The target is thioredoxin domain-containing protein 17 from Trichoplax.

Target sequence: MARLAVVGLKELLQVIAENKSRYTTIFVKYYGDYDDHGLSWCPDCVKAEPIIDKIFSELKDNVLLVSCAVGDRPKWKDQENEFRKHEIIQLKSIPTLIEWGTVRYFT

Starting binder sequence: QPVEIELIDEDDESRLYRIGGLEVRSSKDGDDFILFASPNVAIVQFRNRIYLFRRVDGRWRLLASIPAEDVFPQ

Computed backbone of the complex, before any changes:
Amino acid sequence: MARLAVVGLKELLQVIAENKSRYTTIFVKYYGDYDDHGLSWCPDCVKAEPIIDKIFSELKDNVLLVSCAVGDRPKWKDQENEFRKHEIIQLKSIPTLIEWGTVRYFT
Amino acid sequence: QPVEIELIDEDDESRLYRIGGLEVRSSKDGDDFILFASPNVAIVQFRNRIYLFRRVDGRWRLLASIPAEDVFPQ
């Protein structure tokens, strides 16, 4: 399994496009940006990180985990945040872990 | 396609969930057993293990499990 880190929607979509034929499964972990101390401003994200990272390290399959920063606290709390508004992603909360390529139902 | 963790039973003290082929009963007293859930991925703690599932063709499949101690060492 492999890991990549991206910041923002443009980088996420580019990395997925570059890697979609190379991996059987791509997962995305959405989280709040790291501060100057290397910790996410989101406490739930800080708690989730070791759980997600450790269990993914045990995968033997051809898997990519993309860690995607969605913004600092003001940017995430803005309802115009690009991840909240994206027609397919429609991110509601962080942290969120999801398999890329599955359409969320948004009707 | 909607993807949900199914609550299949609940009494005054606990809830029973089914995620794929695994049924898990959790106490309402704050014993967290569903750590993360989305329509197509779930991470569940049950007893002393943590399990990772993904949804494939409408069914949950186990991808990995680890001892809880690997995340929360003594």

Nothing here has been measured experimentally; all structures and effects on binding are computed predictions.

## Design 1: F36M/I43M/D70S

The starting binder serves as the first parent sequence. Its F36 rests against target A48, I51 and P95, I43 meets target I52 and L97, and the D70 backbone hydrogen-bonds to target K54. F36M/I43M/D70S is predicted to be neutral and is not retained. M36 reaches target I52, P95 and L97, M43 meets I51 and I52, and S70 only grazes K54. The flexible methionines appear to cover much the same nonpolar patch.

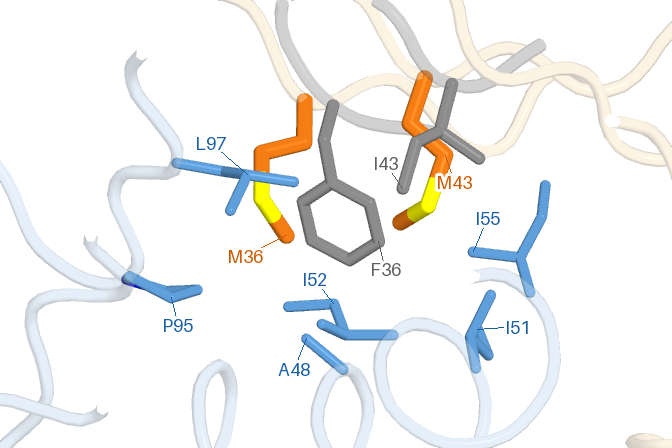
F36M and I43M near target I51, I52, P95 and L97, with old side chains gray, new ones orange and target residues blue. These views use one predicted model apiece and draw its polar contacts as dashes; only those that persist from model to model count as bonds in the text.

## Design 2: Q1A/V41E

Q1A/V41E changes the binder's first residue, which has no lasting target contact, and a valine nestled among target F27, L97, I98 and E99. The pair is predicted to weaken binding greatly, and no reliable bound arrangement emerges. A likely cause is that E41 brings a charge into a largely nonpolar site, beside the similarly charged target E99.

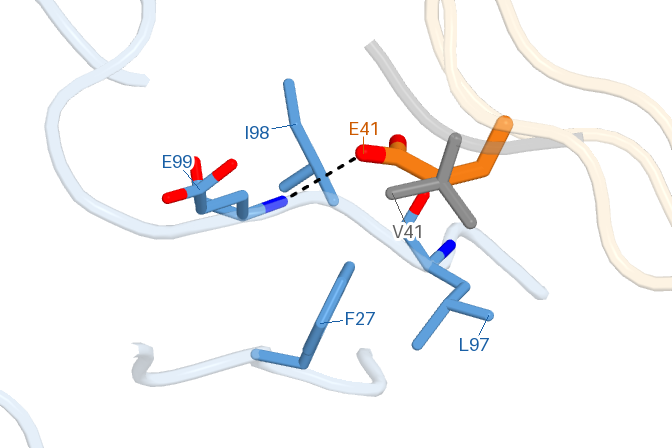
V41E with target F27, L97, I98 and E99.

## Design 3: F36V/S38M

Both substitutions in F36V/S38M fall on binder strand 4, where F36 covers target A48, I51 and P95, and S38 hydrogen-bonds to the backbone of target L97 and touches I98. The calculation strongly disfavors this design and cannot place it with confidence. Methionine lacks the serine hydroxyl and valine has less reach than phenylalanine, so either change could be responsible.

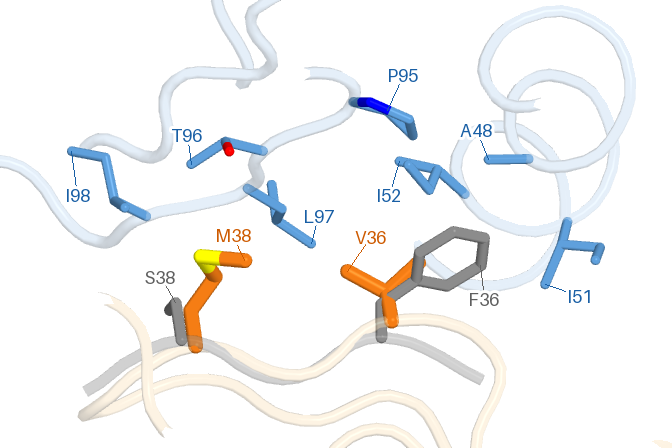
S38M and F36V with target I51, P95, L97 and I98.

## Design 4: Q1N/L63R/F72L

Q1N/L63R/F72L alters the free N-terminus, a strand 7 leucine lying against target F27 and L59, and a loop phenylalanine on target I51. Predicted affinity decreases. R63 keeps target L59 and forms a salt bridge with D61, while L72 still meets I51. Neither R63 nor binder R54 now contacts target F27, suggesting that the ion pair does not repay the lost packing, although no substitution is isolated.

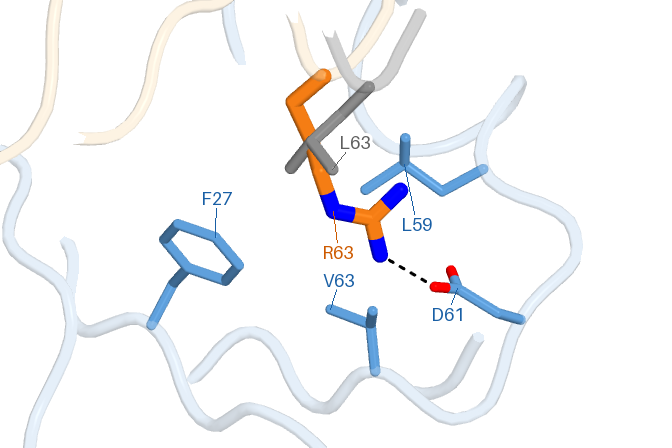
L63R with target F27, L59 and D61.

## Design 5: S38D/F72L

S38D/F72L replaces the serine bonded to the target L97 backbone and, again, the phenylalanine on target I51. The combination is predicted to destabilize the complex. L72 preserves its contact, but D38 merely brushes target L97 and I98, and binder N40 loses its hydrogen bond to the target E99 backbone. A carboxylate cannot donate a hydrogen bond as serine can, which may loosen this region. F72L, shared with design 4, may also contribute.

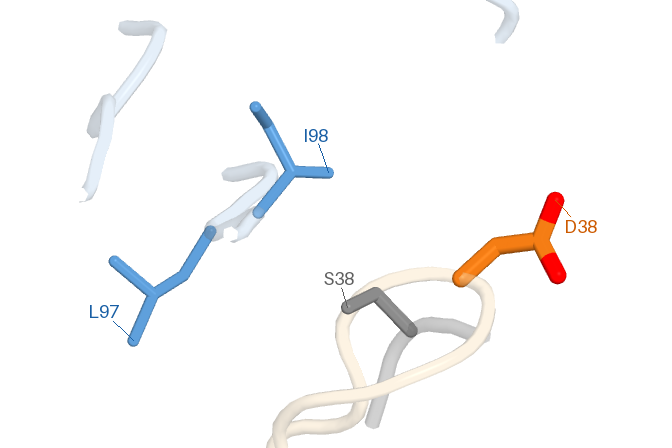
S38D with target L97 and I98.

## Design 6: Q1M/V71A

In Q1M/V71A, another change at the uninvolved N-terminus accompanies the shortening of a loop valine that contacts target I51 and K54. Predicted affinity decreases sharply. M1 stays clear of the target, and A71 retains only I51. Farther away, binder N40 lets go of target E99, and binder R54 of target F27. The valine may therefore help to seat the whole binder.

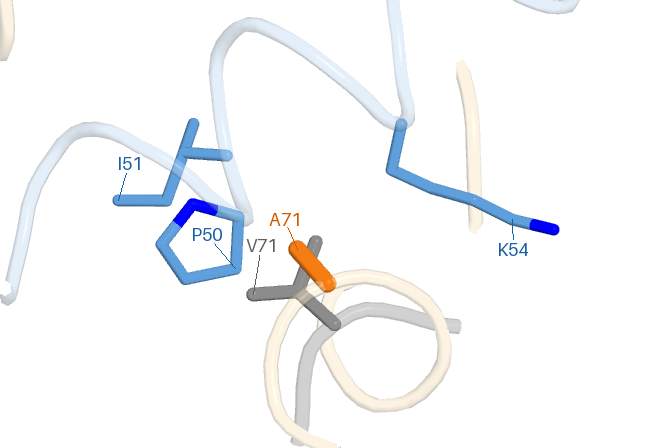
V71A with target P50, I51 and K54.

## Design 7: N40T/R47G/E69S

Of the loop residues replaced in N40T/R47G/E69S, only N40 steadily engages the target, touching I98 and E99 and hydrogen-bonding to T102 and the E99 backbone. The design is predicted to strengthen binding and becomes the parent sequence. T40 keeps the backbone bond and rests against target T102, while binder L35 draws back from target I51. These contacts do not explain the gain, which could come from any of the substitutions.

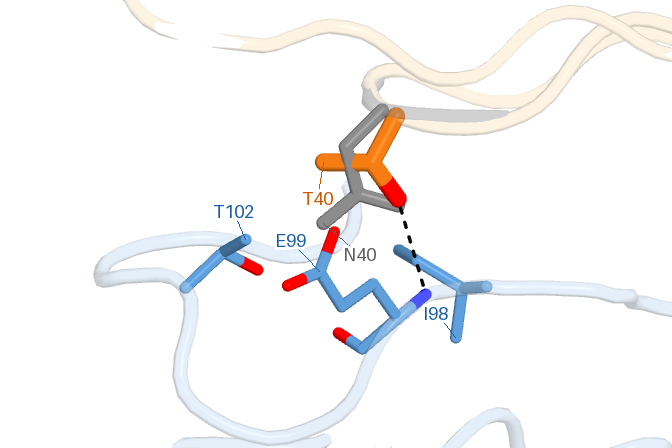
N40T with target I98, E99 and T102.

## Design 8: N48D/A68Y

N48D/A68Y modifies two loop positions of the new parent sequence, neither in sustained contact with the target. It is predicted to be deleterious. Both new residues remain outside the interface, and binder L35 regains target I51, so the contacts leave the result unexplained.

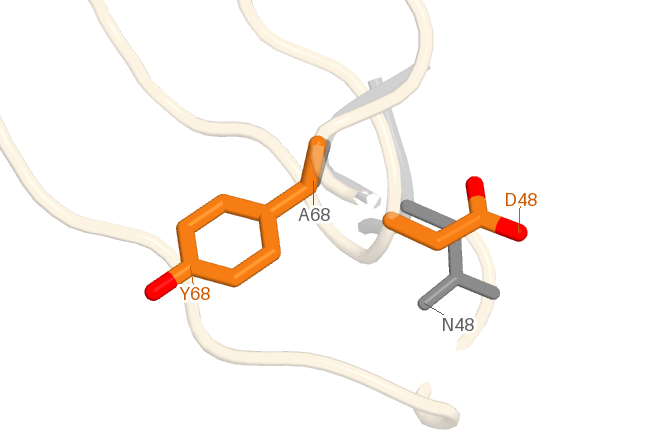
N48D and A68Y, with no target residue near enough to be drawn.

## Design 9: E4R/F36A/V41A

E4R/F36A/V41A reverses a loop charge outside the interface and truncates two strand residues. In the current parent sequence, F36 only skims target P95, whereas V41 sits against target F27, L97 and I98. The substitutions are predicted to destabilize the complex severely. R4 and A36 make no persistent contact, and A41 loses target I98. The alanines probably leave the nonpolar surface underfilled, despite added contacts from binder L35, I43 and I50.

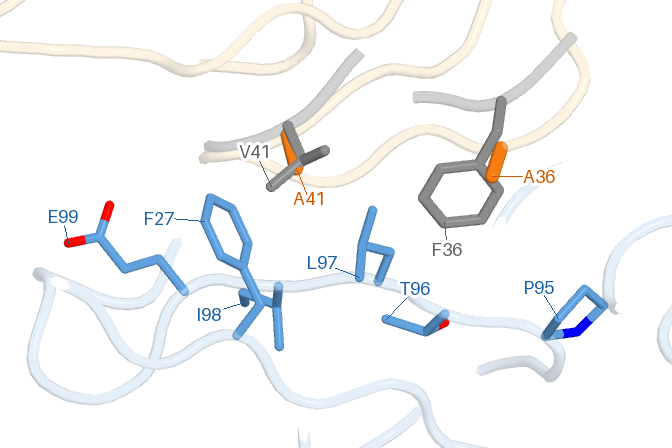
V41A and F36A with target F27, P95, L97 and I98.

## Design 10: L35W/L52W

L35W/L52W enlarges two binder leucines: L35, at the fringe of target I51, and L52 on strand 6, which fits against target I55, F56 and L59. This design is heavily disfavored by the calculation. Contacts nevertheless expand, with W35 meeting target K47 and I51, and W52 adding target F27 and L97. The bulky rings may be accommodated only with strain, though the contacts do not establish this.

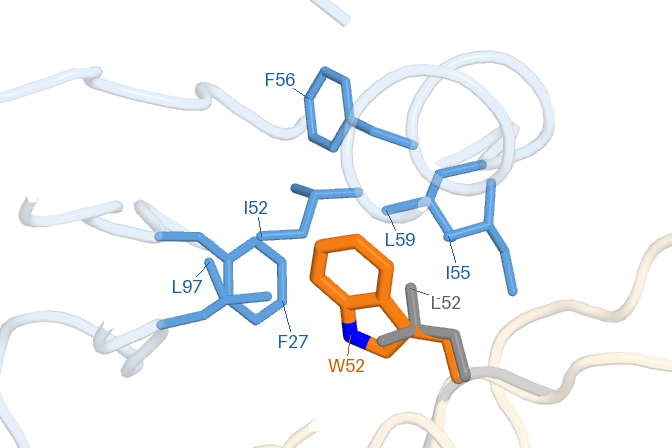
L52W with target F27, I55, F56, L59 and L97.

## Design 11: L35D/L63Y

L35D/L63Y replaces the leucine bordering target I51 and the strand 7 leucine that rests on target L59. A large decrease in predicted affinity follows, and the binding geometry becomes uncertain. Aspartate may be costly to desolvate beside a nonpolar helix face, and it suits strands poorly; alternatively, tyrosine may be too large for position 63.

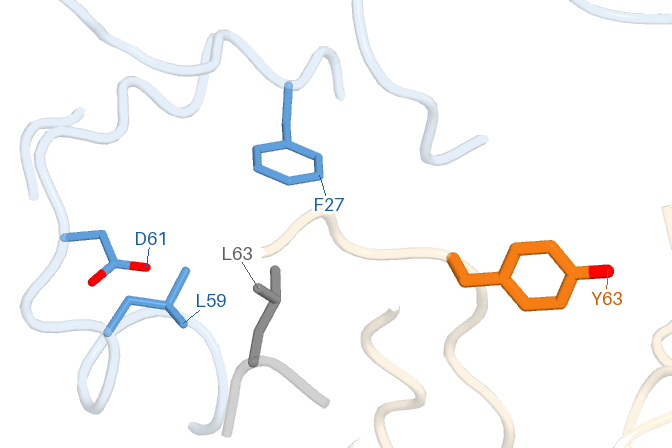
L63Y overlaid on the parent's pose, with target F27, L59 and D61.

## Design 12: R55G/L63I

R55G/L63I removes a strand 6 side chain that scarcely reaches target E99 and exchanges the leucine on target L59 for its isomer. Predicted affinity is essentially unchanged, and the parent sequence stands. I63 maintains the contact with target L59, joined by binder A64. Position 63 thus seems to tolerate a similar aliphatic residue, and the R55 side chain appears dispensable.

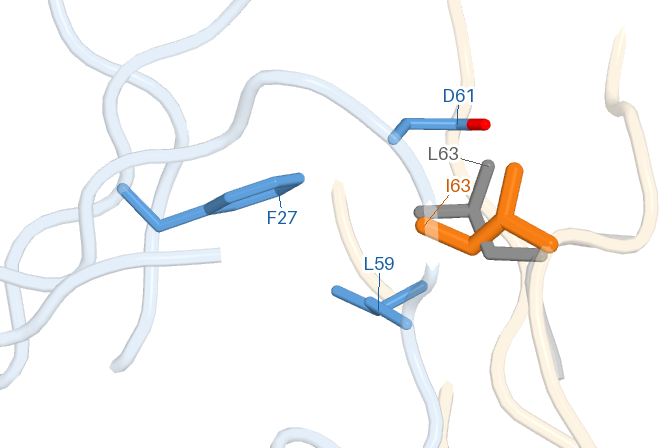
L63I with target F27, L59 and D61.

## Design 13: F36L/T40R

F36L/T40R exchanges the phenylalanine that skims target P95 and the threonine that touches target T102 and bonds to the E99 backbone. The pair is predicted to stabilize the complex and is carried forward as the parent sequence. L36 settles against target I52 and P95, and R40 trades the backbone bond for a salt bridge with target E99. Binder L35, V41 and I43 recover contacts with target I51, E99 and L97, respectively. Leucine may let the sheet sit closer, though this design cannot separate its effect from that of arginine.

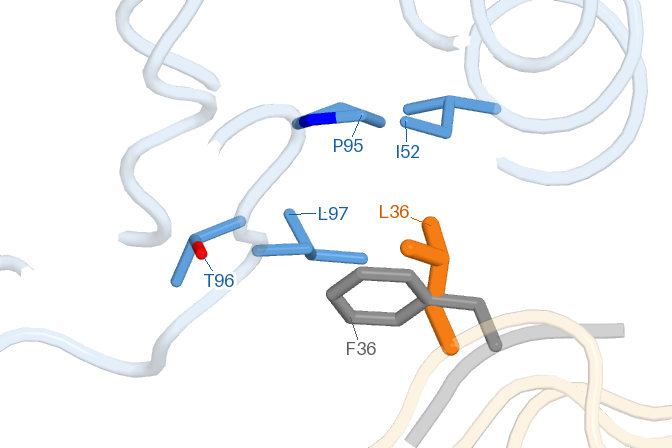
F36L with target I52, P95 and L97.

## Design 14: I50H/A64R/I66V

I50H/A64R/I66V affects binder strands 6 and 7. I50 lightly touches target I51 and I55, A64 lies at the edge of I55, E58 and L59, and I66 presses against K54, I55 and E58. The design is predicted to be highly deleterious, with no well-defined complex. Polar or bulky residues near target I55, together with a shorter side chain at position 66, plausibly spoil the fit along this helix.

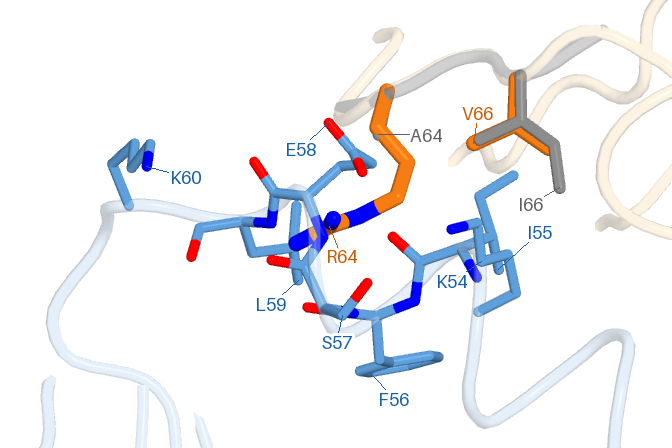
A64R and I66V overlaid on the parent's pose, with target K54, I55, E58 and L59.

## Design 15: I8V/D32A/R40T

I8V/D32A/R40T changes two strand residues outside the interface and removes the arginine paired with target E99. The calculation neither favors nor disfavors it, so the parent sequence is kept. T40 restores the hydrogen bond to the target E99 backbone, apparently an adequate replacement for the salt bridge. This suggests that F36L mattered more in design 13, provided I8V and D32A are not masking a loss.

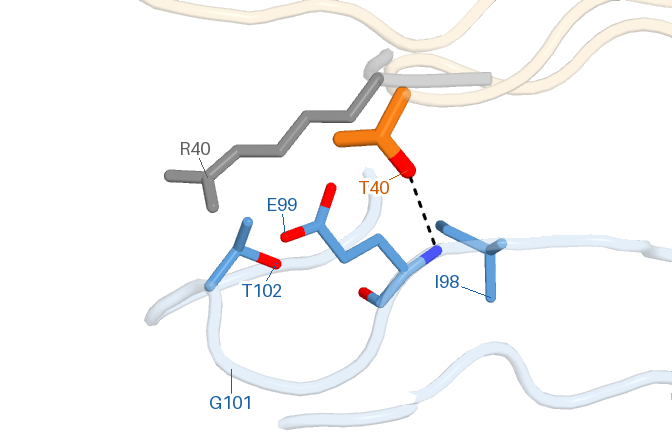
R40T with target I98, E99 and T102.

## Design 16: L36F/I43T

L36F/I43T returns phenylalanine to the position contacting target I52 and P95, and replaces the strand 5 isoleucine lying on target I52 and L97. It is predicted to weaken binding drastically, and the binder cannot be reliably positioned. Because earlier parent sequences accommodate F36, the small, polar threonine on a hydrophobic patch is the likelier main cause, although the reversion may add to it.

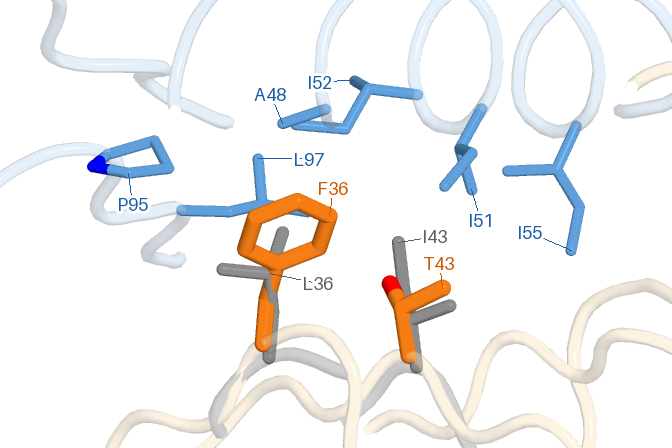
L36F and I43T with target I51, I52, P95 and L97.

## The resulting binder and the target's preferences

Design 13 is the best overall. It differs from the start by F36L/N40R/R47G/E69S, has much higher predicted affinity, and forms a confidently modelled interface.

Final binder sequence: QPVEIELIDEDDESRLYRIGGLEVRSSKDGDDFILLASPRVAIVQFGNRIYLFRRVDGRWRLLASIPASDVFPQ

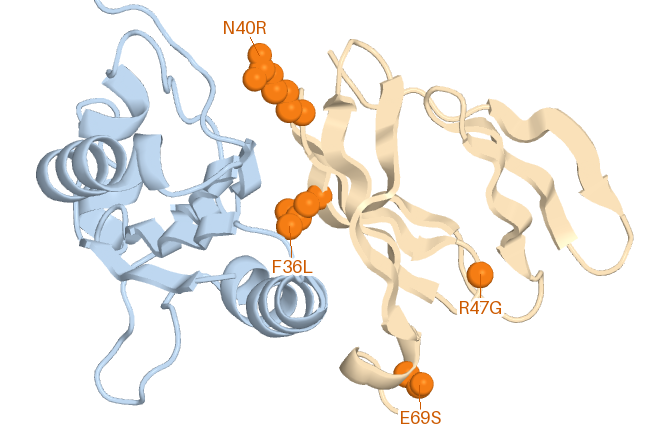
The final complex, with the target pale blue, the binder pale orange and side chains that differ from the start as orange spheres.

The predictions favor a binder sheet that lays medium-sized aliphatic side chains across the target's nonpolar helix and strands. Binder L36 and I43 cover target I52, P95 and L97; V41 covers target F27 and L97 to E99; and L52 meets target I55, F56 and L59. Along the helix, binder L35, V71 and F72 gather around target I51, while I66 spans target K54, I55 and E58. Position 63 accepts leucine or isoleucine.

Polar residues are favored where they have specific partners. Binder S38 offers a small hydroxyl side chain to the target L97 backbone, binder R54 pairs with target E99, and position 40 engages that same glutamate about equally well through arginine or threonine.

Since substitutions always occur in combination, the liabilities of individual residues remain inferences. The calculation disfavors designs that put charged or polar groups at positions 35, 41, 43 or 50, arginine at 63 or 64, or alanine at 36, 41 or 71. It also disfavors those that replace S38 or put large aromatic rings at 35, 52 or 63. This target is predicted to reward a close hydrophobic fit more than added bulk.